Substitutions in a minibinder against a Eubacteriales glyoxalase/fosfomycin resistance/dioxygenase domain-containing protein

Target sequence (possibly one domain of the protein): MKKPVFTGLSHVCIFVDDVMEAFQYYERILGAVPNQHIPHWKNKGFFQAGGFIKEAEEGDVSIGFMDVPGTKFTIELMCYHNPKGRQEPVIFKANDISGARHVALKVINIEEAFEYIKAQPDVTLINTTEDYQVYQISKTLPSDFYYFDEAKEKDAQGKQKAADILGNTKYFYFIDKYGLQWEFEQGHTDIGD

Starting binder sequence: MSRALLRFFRRHVLRDRSSPAYRFFRWYLYYRRHGTPEERRRYRDFFAWFLARYRERVLAARR

Here is the predicted structure of the unmutated complex.
Amino acid sequence: MKKPVFTGLSHVCIFVDDVMEAFQYYERILGAVPNQHIPHWKNKGFFQAGGFIKEAEEGDVSIGFMDVPGTKFTIELMCYHNPKGRQEPVIFKANDISGARHVALKVINIEEAFEYIKAQPDVTLINTTEDYQVYQISKTLPSDFYYFDEAKEKDAQGKQKAADILGNTKYFYFIDKYGLQWEFEQGHTDIGD
Amino acid sequence: MSRALLRFFRRHVLRDRSSPAYRFFRWYLYYRRHGTPEERRRYRDFFAWFLARYRERVLAARR
């Protein structure tokens, strides 16, 4: 039995209560560009694959697709008209276990992006106090990580440079109106092998 | 629709049937003919919004 073989990323899906309103919402907060819309998809096989085997004949879902400029990120939007699911999103704490907990986007000028997002309606910063800001990763020491490549591990200057780069990485999080957590990041680099 | 937006629509949407803008124009036409009054309003307003944003993106890319 062979493991699956993949040919590409298709999309990530966000469940919403109205696709056209969500197109406008995500254009406002992310600059996302709508590129396709299926107002009513009533295909039996689609609903059976989604787990609604007995309900498939009456299934009705709106679908939308949008792209995030500057990335290869395509977002699918789905709104189940029938069968309807829970209409209120579940709000999780930052550290709660659940499916995918956030989506990360690399941004230019993260401080400006933070102020833009903070000013948007229907967005909640992960911490709602006035103390919350864009945070930088605290000072990282070469002793905080390890390279399996022995030449890199013994290169004290190279290891210090990597630690300095990581220490300039900045992030913030927010939760959108559908309960999805977003990470905006700037200056991210990997450390270690 | 402004005269400038109409010219943009004719140049950039009607002449490119593969574009997302053309797809949303087709949905507007469909619901104008077959939709309830509410559906007609929703798709008309959505297309007007999309067209204005699309024009802004095209103009920004030229700068």

All structures and effects on binding below are a prediction model's estimates, presumably reasonable, and none was measured.

(1) Phe24Met, Arg42Lys and Tyr43Leu together were expected to hurt binding greatly. In the starting binder, Phe24 lay against target Phe23 and Pro34 through His37, Arg42 formed a salt bridge with target Asp18, and Tyr43 hydrogen-bonded to target His37. The mutant could not be placed reliably, perhaps because two broad aromatic rings were lost at once.

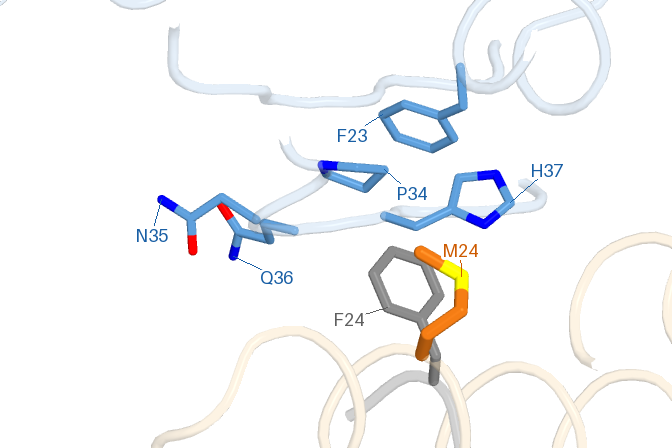
Phe24Met near target Phe23 and Pro34 through His37, with the old side chain gray, the new one orange and target residues blue. These views use one predicted model apiece and draw its polar contacts as dashes; the text counts only contacts that most of the models share.

(2) The Trp27Thr, Trp49Arg, Phe50Tyr mutant was less likely to bind, by the model. Trp27 had hydrogen-bonded to the backbone of target His37, while Trp49 and Phe50 both rested on target Pro34. No dependable pose emerged, but the more polar replacements may have suited that nonpolar proline ring poorly.

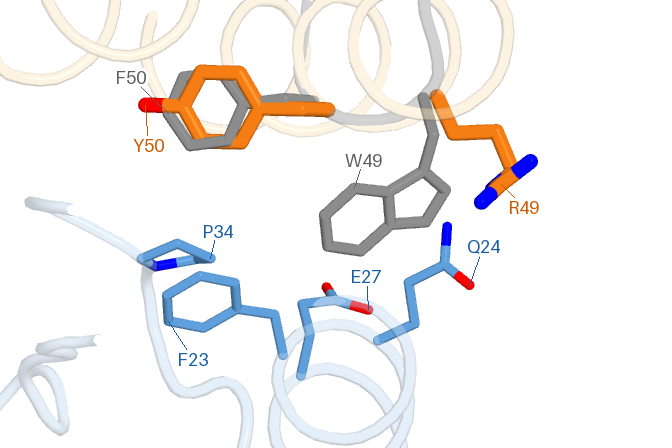
Trp49Arg and Phe50Tyr, overlaid on the parent pose, near target Phe23, Gln24, Glu27 and Pro34.

(3) Combining Arg42His, Phe46Ser and Trp49Tyr was expected to hurt substantially. Phe46, in binder helix 3, had covered target Met20 and Phe23. The mutant's position was uncertain, although serine would probably leave this hydrophobic patch exposed, and histidine is a poor substitute for arginine in a salt bridge.

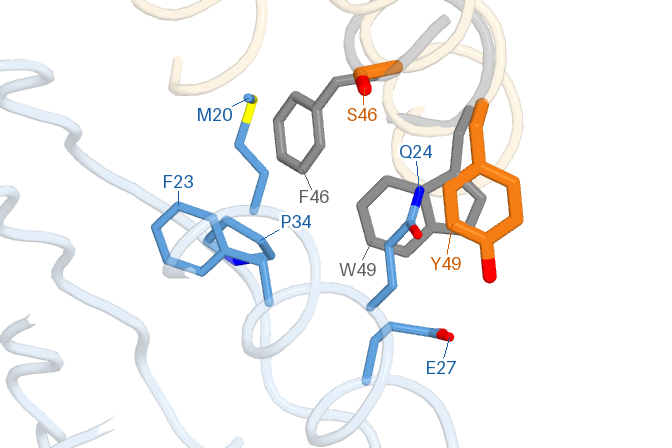
Trp49Tyr and Phe46Ser, overlaid on the parent pose, near target Met20, Phe23, Gln24, Glu27 and Pro34.

(4) With Phe24Tyr and Phe50Trp, the model made binding less likely. Both phenylalanines had contacted target Pro34, and the mutant had no trustworthy placement. Aromatic character alone was apparently insufficient, possibly because the extra hydroxyl or larger ring crowded the site.

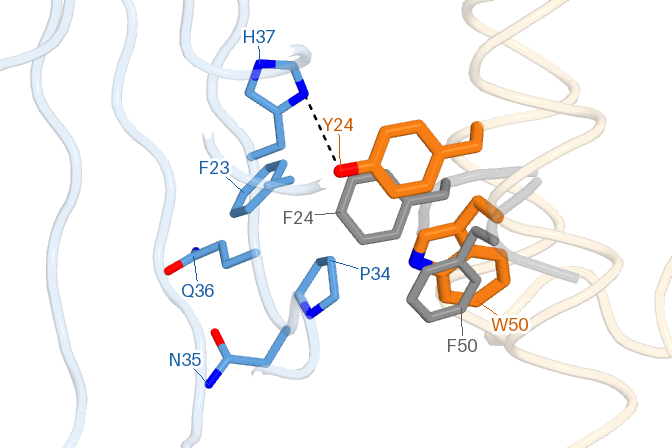
Phe24Tyr and Phe50Trp near target Phe23 and Pro34 through His37.

(5) Arg15Gly with Arg53Lys was expected to help, and this mutant became the parent sequence. Lys53, in helix 3, preserved arginine's packing and salt bridge with target Glu27, suggesting that either positive side chain could serve. Binder loop position 15 made no lasting target contact before or after, so the contacts did not explain the gain.

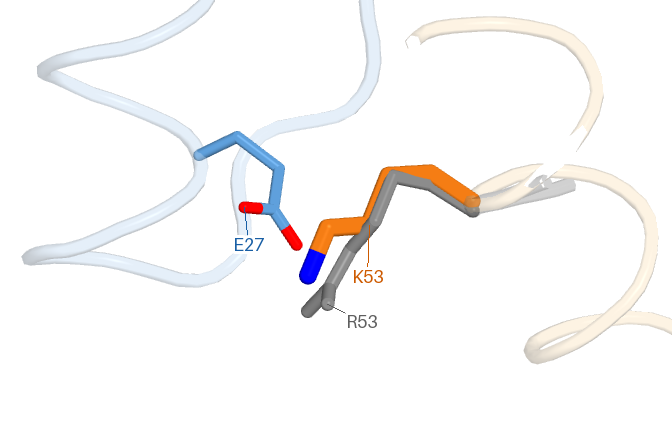
Arg53Lys beside target Glu27.

(6) The mutant carrying Pro20Ala, Arg42Asp and Phe50Leu was far less likely to bind than the parent sequence, by the model. Ala20 and Leu50 retained the contacts with target Asn35 and Pro34, respectively. Asp42, however, lost the salt bridge to target Asp18 and only grazed target Met20. Placing like charges near each other was a plausible cause, though it was not tested alone.

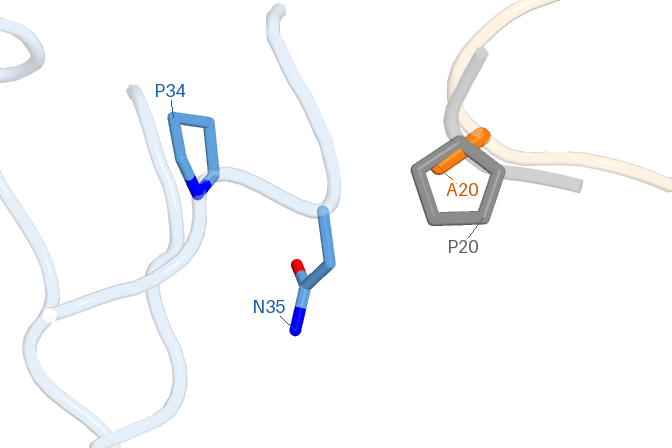
Pro20Ala near target Pro34 and Asn35.

(7) Tyr31Phe, Phe46Asp and Arg57Glu were expected to hurt considerably. The original residues had packed against target Pro39, the Met20/Phe23 patch and Val33, respectively. The model could not settle on a pose; a carboxylate at position 46 would presumably be costly to bury against hydrophobic side chains.

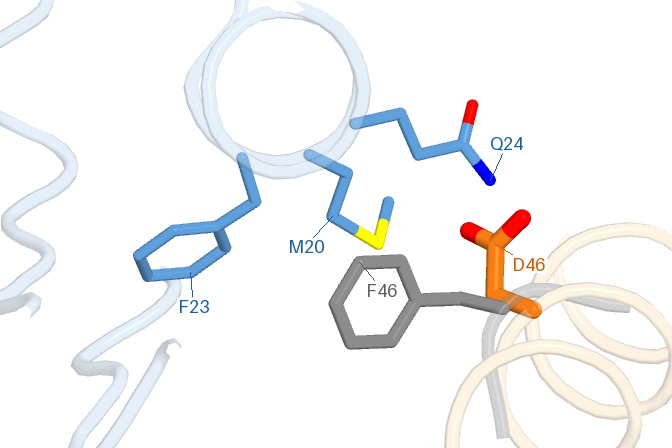
Phe46Asp, overlaid on the parent pose, near target Met20, Phe23 and Gln24.

(8) Ser2Asp, Arg23Gly and His34Glu made binding more likely, by the model, and were carried forward in the parent sequence. Arg23, in helix 2, had hydrogen-bonded to the backbone of target Asn35, whereas Gly23 made no persistent contact. That bond therefore appeared dispensable. Binder positions 2 and 34 had no stable target contacts in either form, leaving the improvement unexplained.

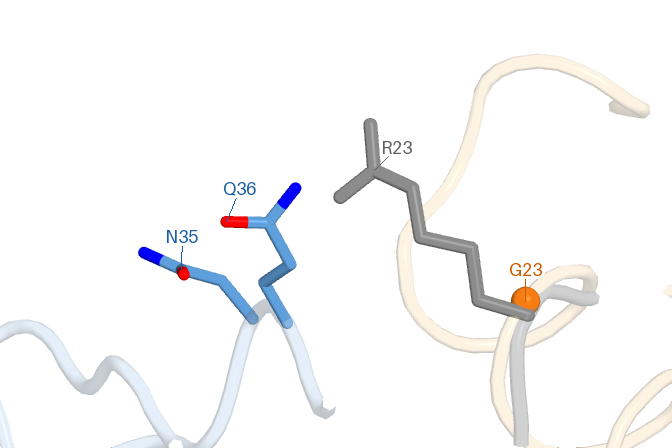
Arg23Gly near target Asn35 and Gln36.

(9) Phe24Tyr paired with Trp49Phe was expected to hurt severely. Tyr24 packed on target Pro34 and hydrogen-bonded to its backbone, but gave up target Phe23, Asn35 and His37. Phe49 kept target Gln24 and Glu27 but lost Pro34. The binder shifted: Phe46 and Phe50 gained contacts, while Pro20 left target Asn35 and Trp27 left target His37 and Pro39. The new interactions apparently did not compensate for the looser hold of helix 2.

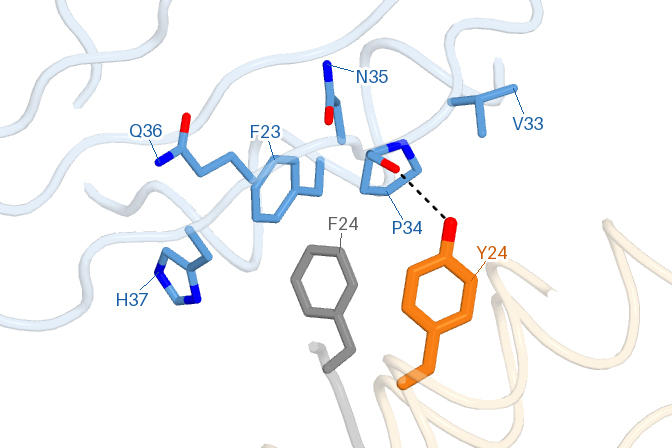
Phe24Tyr near target Phe23 and Val33 through His37.

(10) By the model, the Pro20Ala, Phe24Gln, Phe50Arg mutant was much less likely to bind. Pro20 had touched target Asn35, and the two phenylalanines had shared target Pro34. No reliable complex was obtained, consistent with a need for nonpolar rings around that proline.

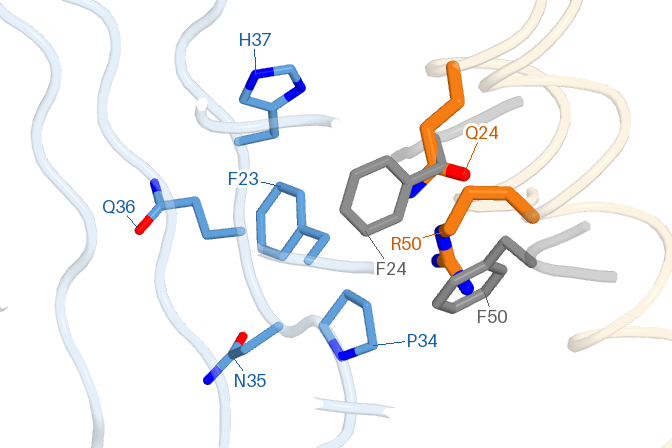
Phe24Gln and Phe50Arg near target Phe23 and Pro34 through His37.

(11) Tyr31Phe, Tyr43Phe and Phe46Tyr were expected to hurt greatly, although each only removed or added a hydroxyl. Both tyrosines had rested on target Pro39, and Tyr43 and Phe46 had shared target Met20. The mutant's pose was unresolved. Hydroxyl placement may have mattered, but the responsible position could not be identified.

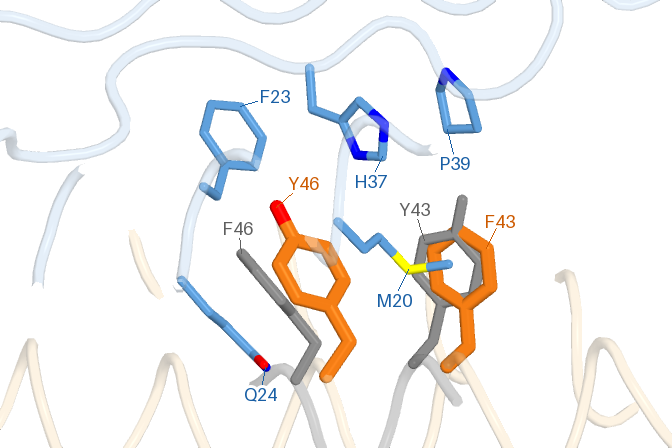
Phe46Tyr and Tyr43Phe near target Met20, Phe23, Gln24, His37 and Pro39.

(12) Leu14Ala, Trp27His and Arg40Ala were expected to help, and all three entered the parent sequence. His27, in helix 2, lacked tryptophan's hydrogen bond to the backbone of target His37, but packed against both that residue and target Pro39. Meanwhile Phe46 gained target Gln24, and Phe24 lost target Asn35. The smaller ring may have fitted this target loop better, although binder positions 14 and 40, neither in steady contact, could also have contributed.

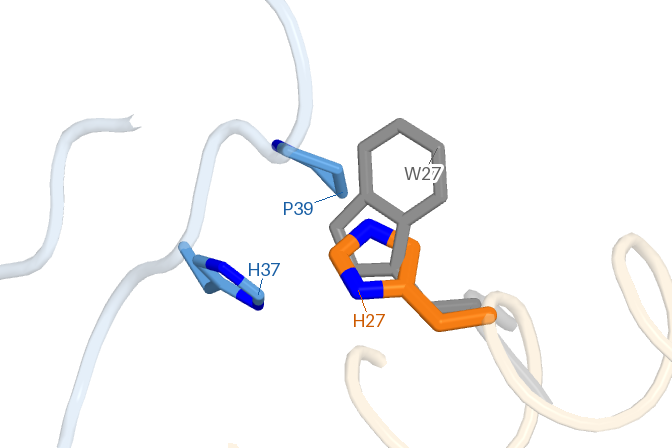
Trp27His beside target His37 and Pro39.

(13) Introducing Pro20Ala, His27Leu and Arg57Leu left the binder far less likely to bind, by the model. All three replacements kept their target partners: Asn35, His37 and Pro39, and Val33, respectively. Only the packing of Tyr43 against target His37 disappeared. The contacts accounted poorly for so large a decline, though leucine may have matched the loop less well than a flat ring.

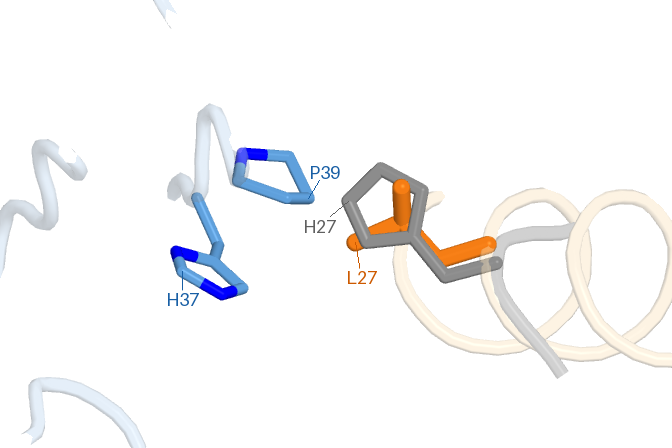
His27Leu beside target His37 and Pro39.

(14) Pro20Arg with Phe46Leu was expected to hurt markedly. Pro20 had lain against target Asn35, and Phe46 had spanned target Met20, Phe23 and Gln24. The model gave no secure placement. Leucine may have covered too little of the patch, or the long arginine may have fitted poorly in place of a compact proline.

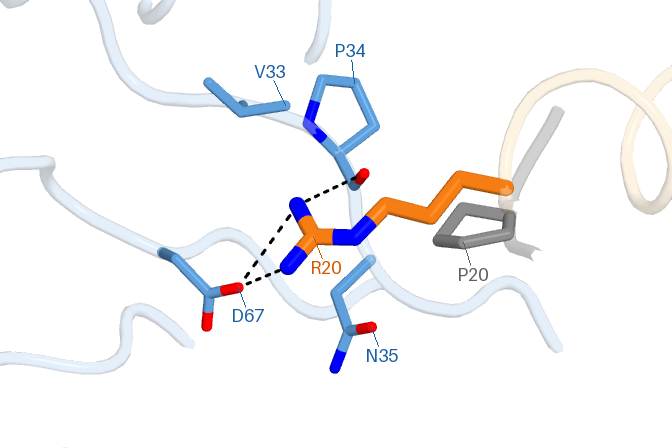
Pro20Arg near target Val33, Pro34, Asn35 and Asp67.

(15) The Arg42Tyr, Phe50Trp, Arg57Tyr mutant was much less likely to bind, by the model. Its pose was uncertain, but tyrosine could not have supplied the charge that Arg42 offered target Asp18. Bulkier rings may also have been hard to accommodate where Phe50 and Arg57 had met target Pro34 and Val33.

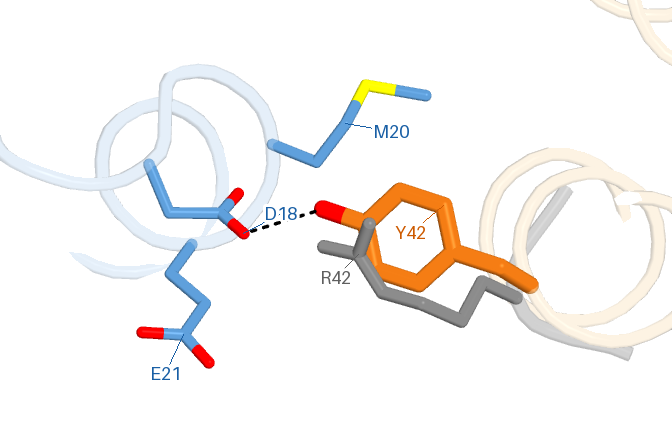
Arg42Tyr near target Asp18, Met20 and Glu21.

(16) Trp49Gln and Arg57Met together were expected to hurt substantially. Trp49 had reached from target Gln24 and Glu27 to Pro34, with Arg57 on the neighboring target Val33. No convincing pose was found. As with the earlier replacements at position 49, glutamine probably could not match the broad surface of tryptophan.

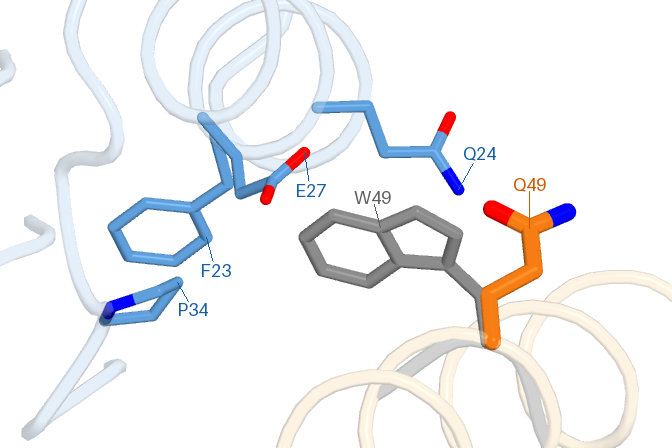
Trp49Gln, overlaid on the parent pose, near target Phe23, Gln24, Glu27 and Pro34.

(17) Phe24Tyr, Tyr43Glu and Lys53Leu made binding far less likely, by the model. Phe24 and Tyr43 had both packed on target His37, and Lys53 had paired with target Glu27. The mutant could not be positioned with confidence. Leucine ruled out that salt bridge, and glutamate was presumably ill suited to tyrosine's place against target Met20 and Pro39.

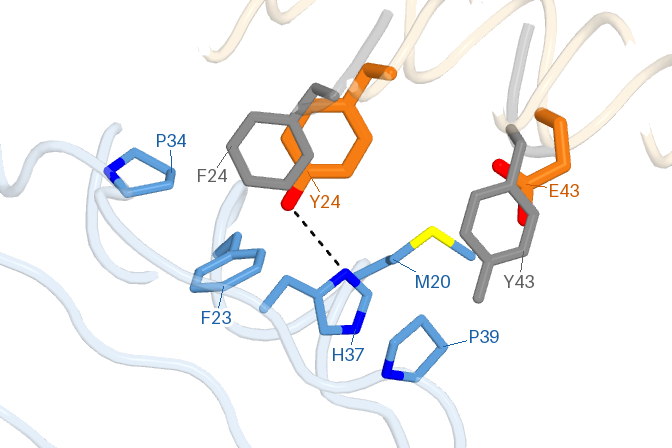
Phe24Tyr and Tyr43Glu near target Met20, Phe23, Pro34, His37 and Pro39.

Mutant 12 was the best design overall, carrying Ser2Asp, Leu14Ala, Arg15Gly, Arg23Gly, Trp27His, His34Glu, Arg40Ala and Arg53Lys. By the model, it was far more likely to bind than the starting binder, and its interface was predicted with confidence.

Final binder sequence: MDRALLRFFRRHVAGDRSSPAYGFFRHYLYYRREGTPEEARRYRDFFAWFLAKYRERVLAARR

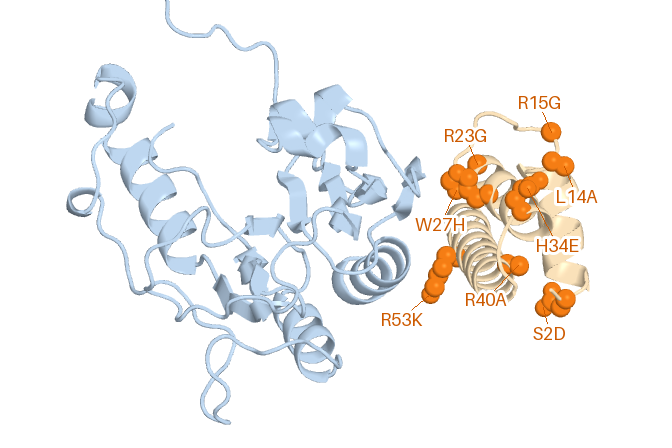
The final complex, with the target pale blue, the binder pale orange and side chains that differ from the start as orange spheres.

Because substitutions were always combined, the preferences at individual positions remained inferences. The predictions favored an aromatic center on binder helices 2 and 3: Phe24 and Phe50 on target Pro34, Phe46 on target Met20 and Phe23, and the wide Trp49 ring across target Gln24, Glu27 and Pro34. His27, Tyr31 and Tyr43 supplied flat rings against the target loop around Pro39. Positive side chains were favored opposite the target's acids, with Arg42 at Asp18 and lysine or arginine at position 53 facing Glu27. Pro20 and Arg57 completed the interface at target Asn35 and Val33.

The predictions disfavored charged or small polar residues in the aromatic center, loss of either salt bridge, and even mutants with conservative ring exchanges such as Phe24Tyr or Phe50Trp. The designs they favored gave up peripheral hydrogen bonds to the target backbone and shed positive charge elsewhere, while keeping the aromatic center and both charge pairs intact.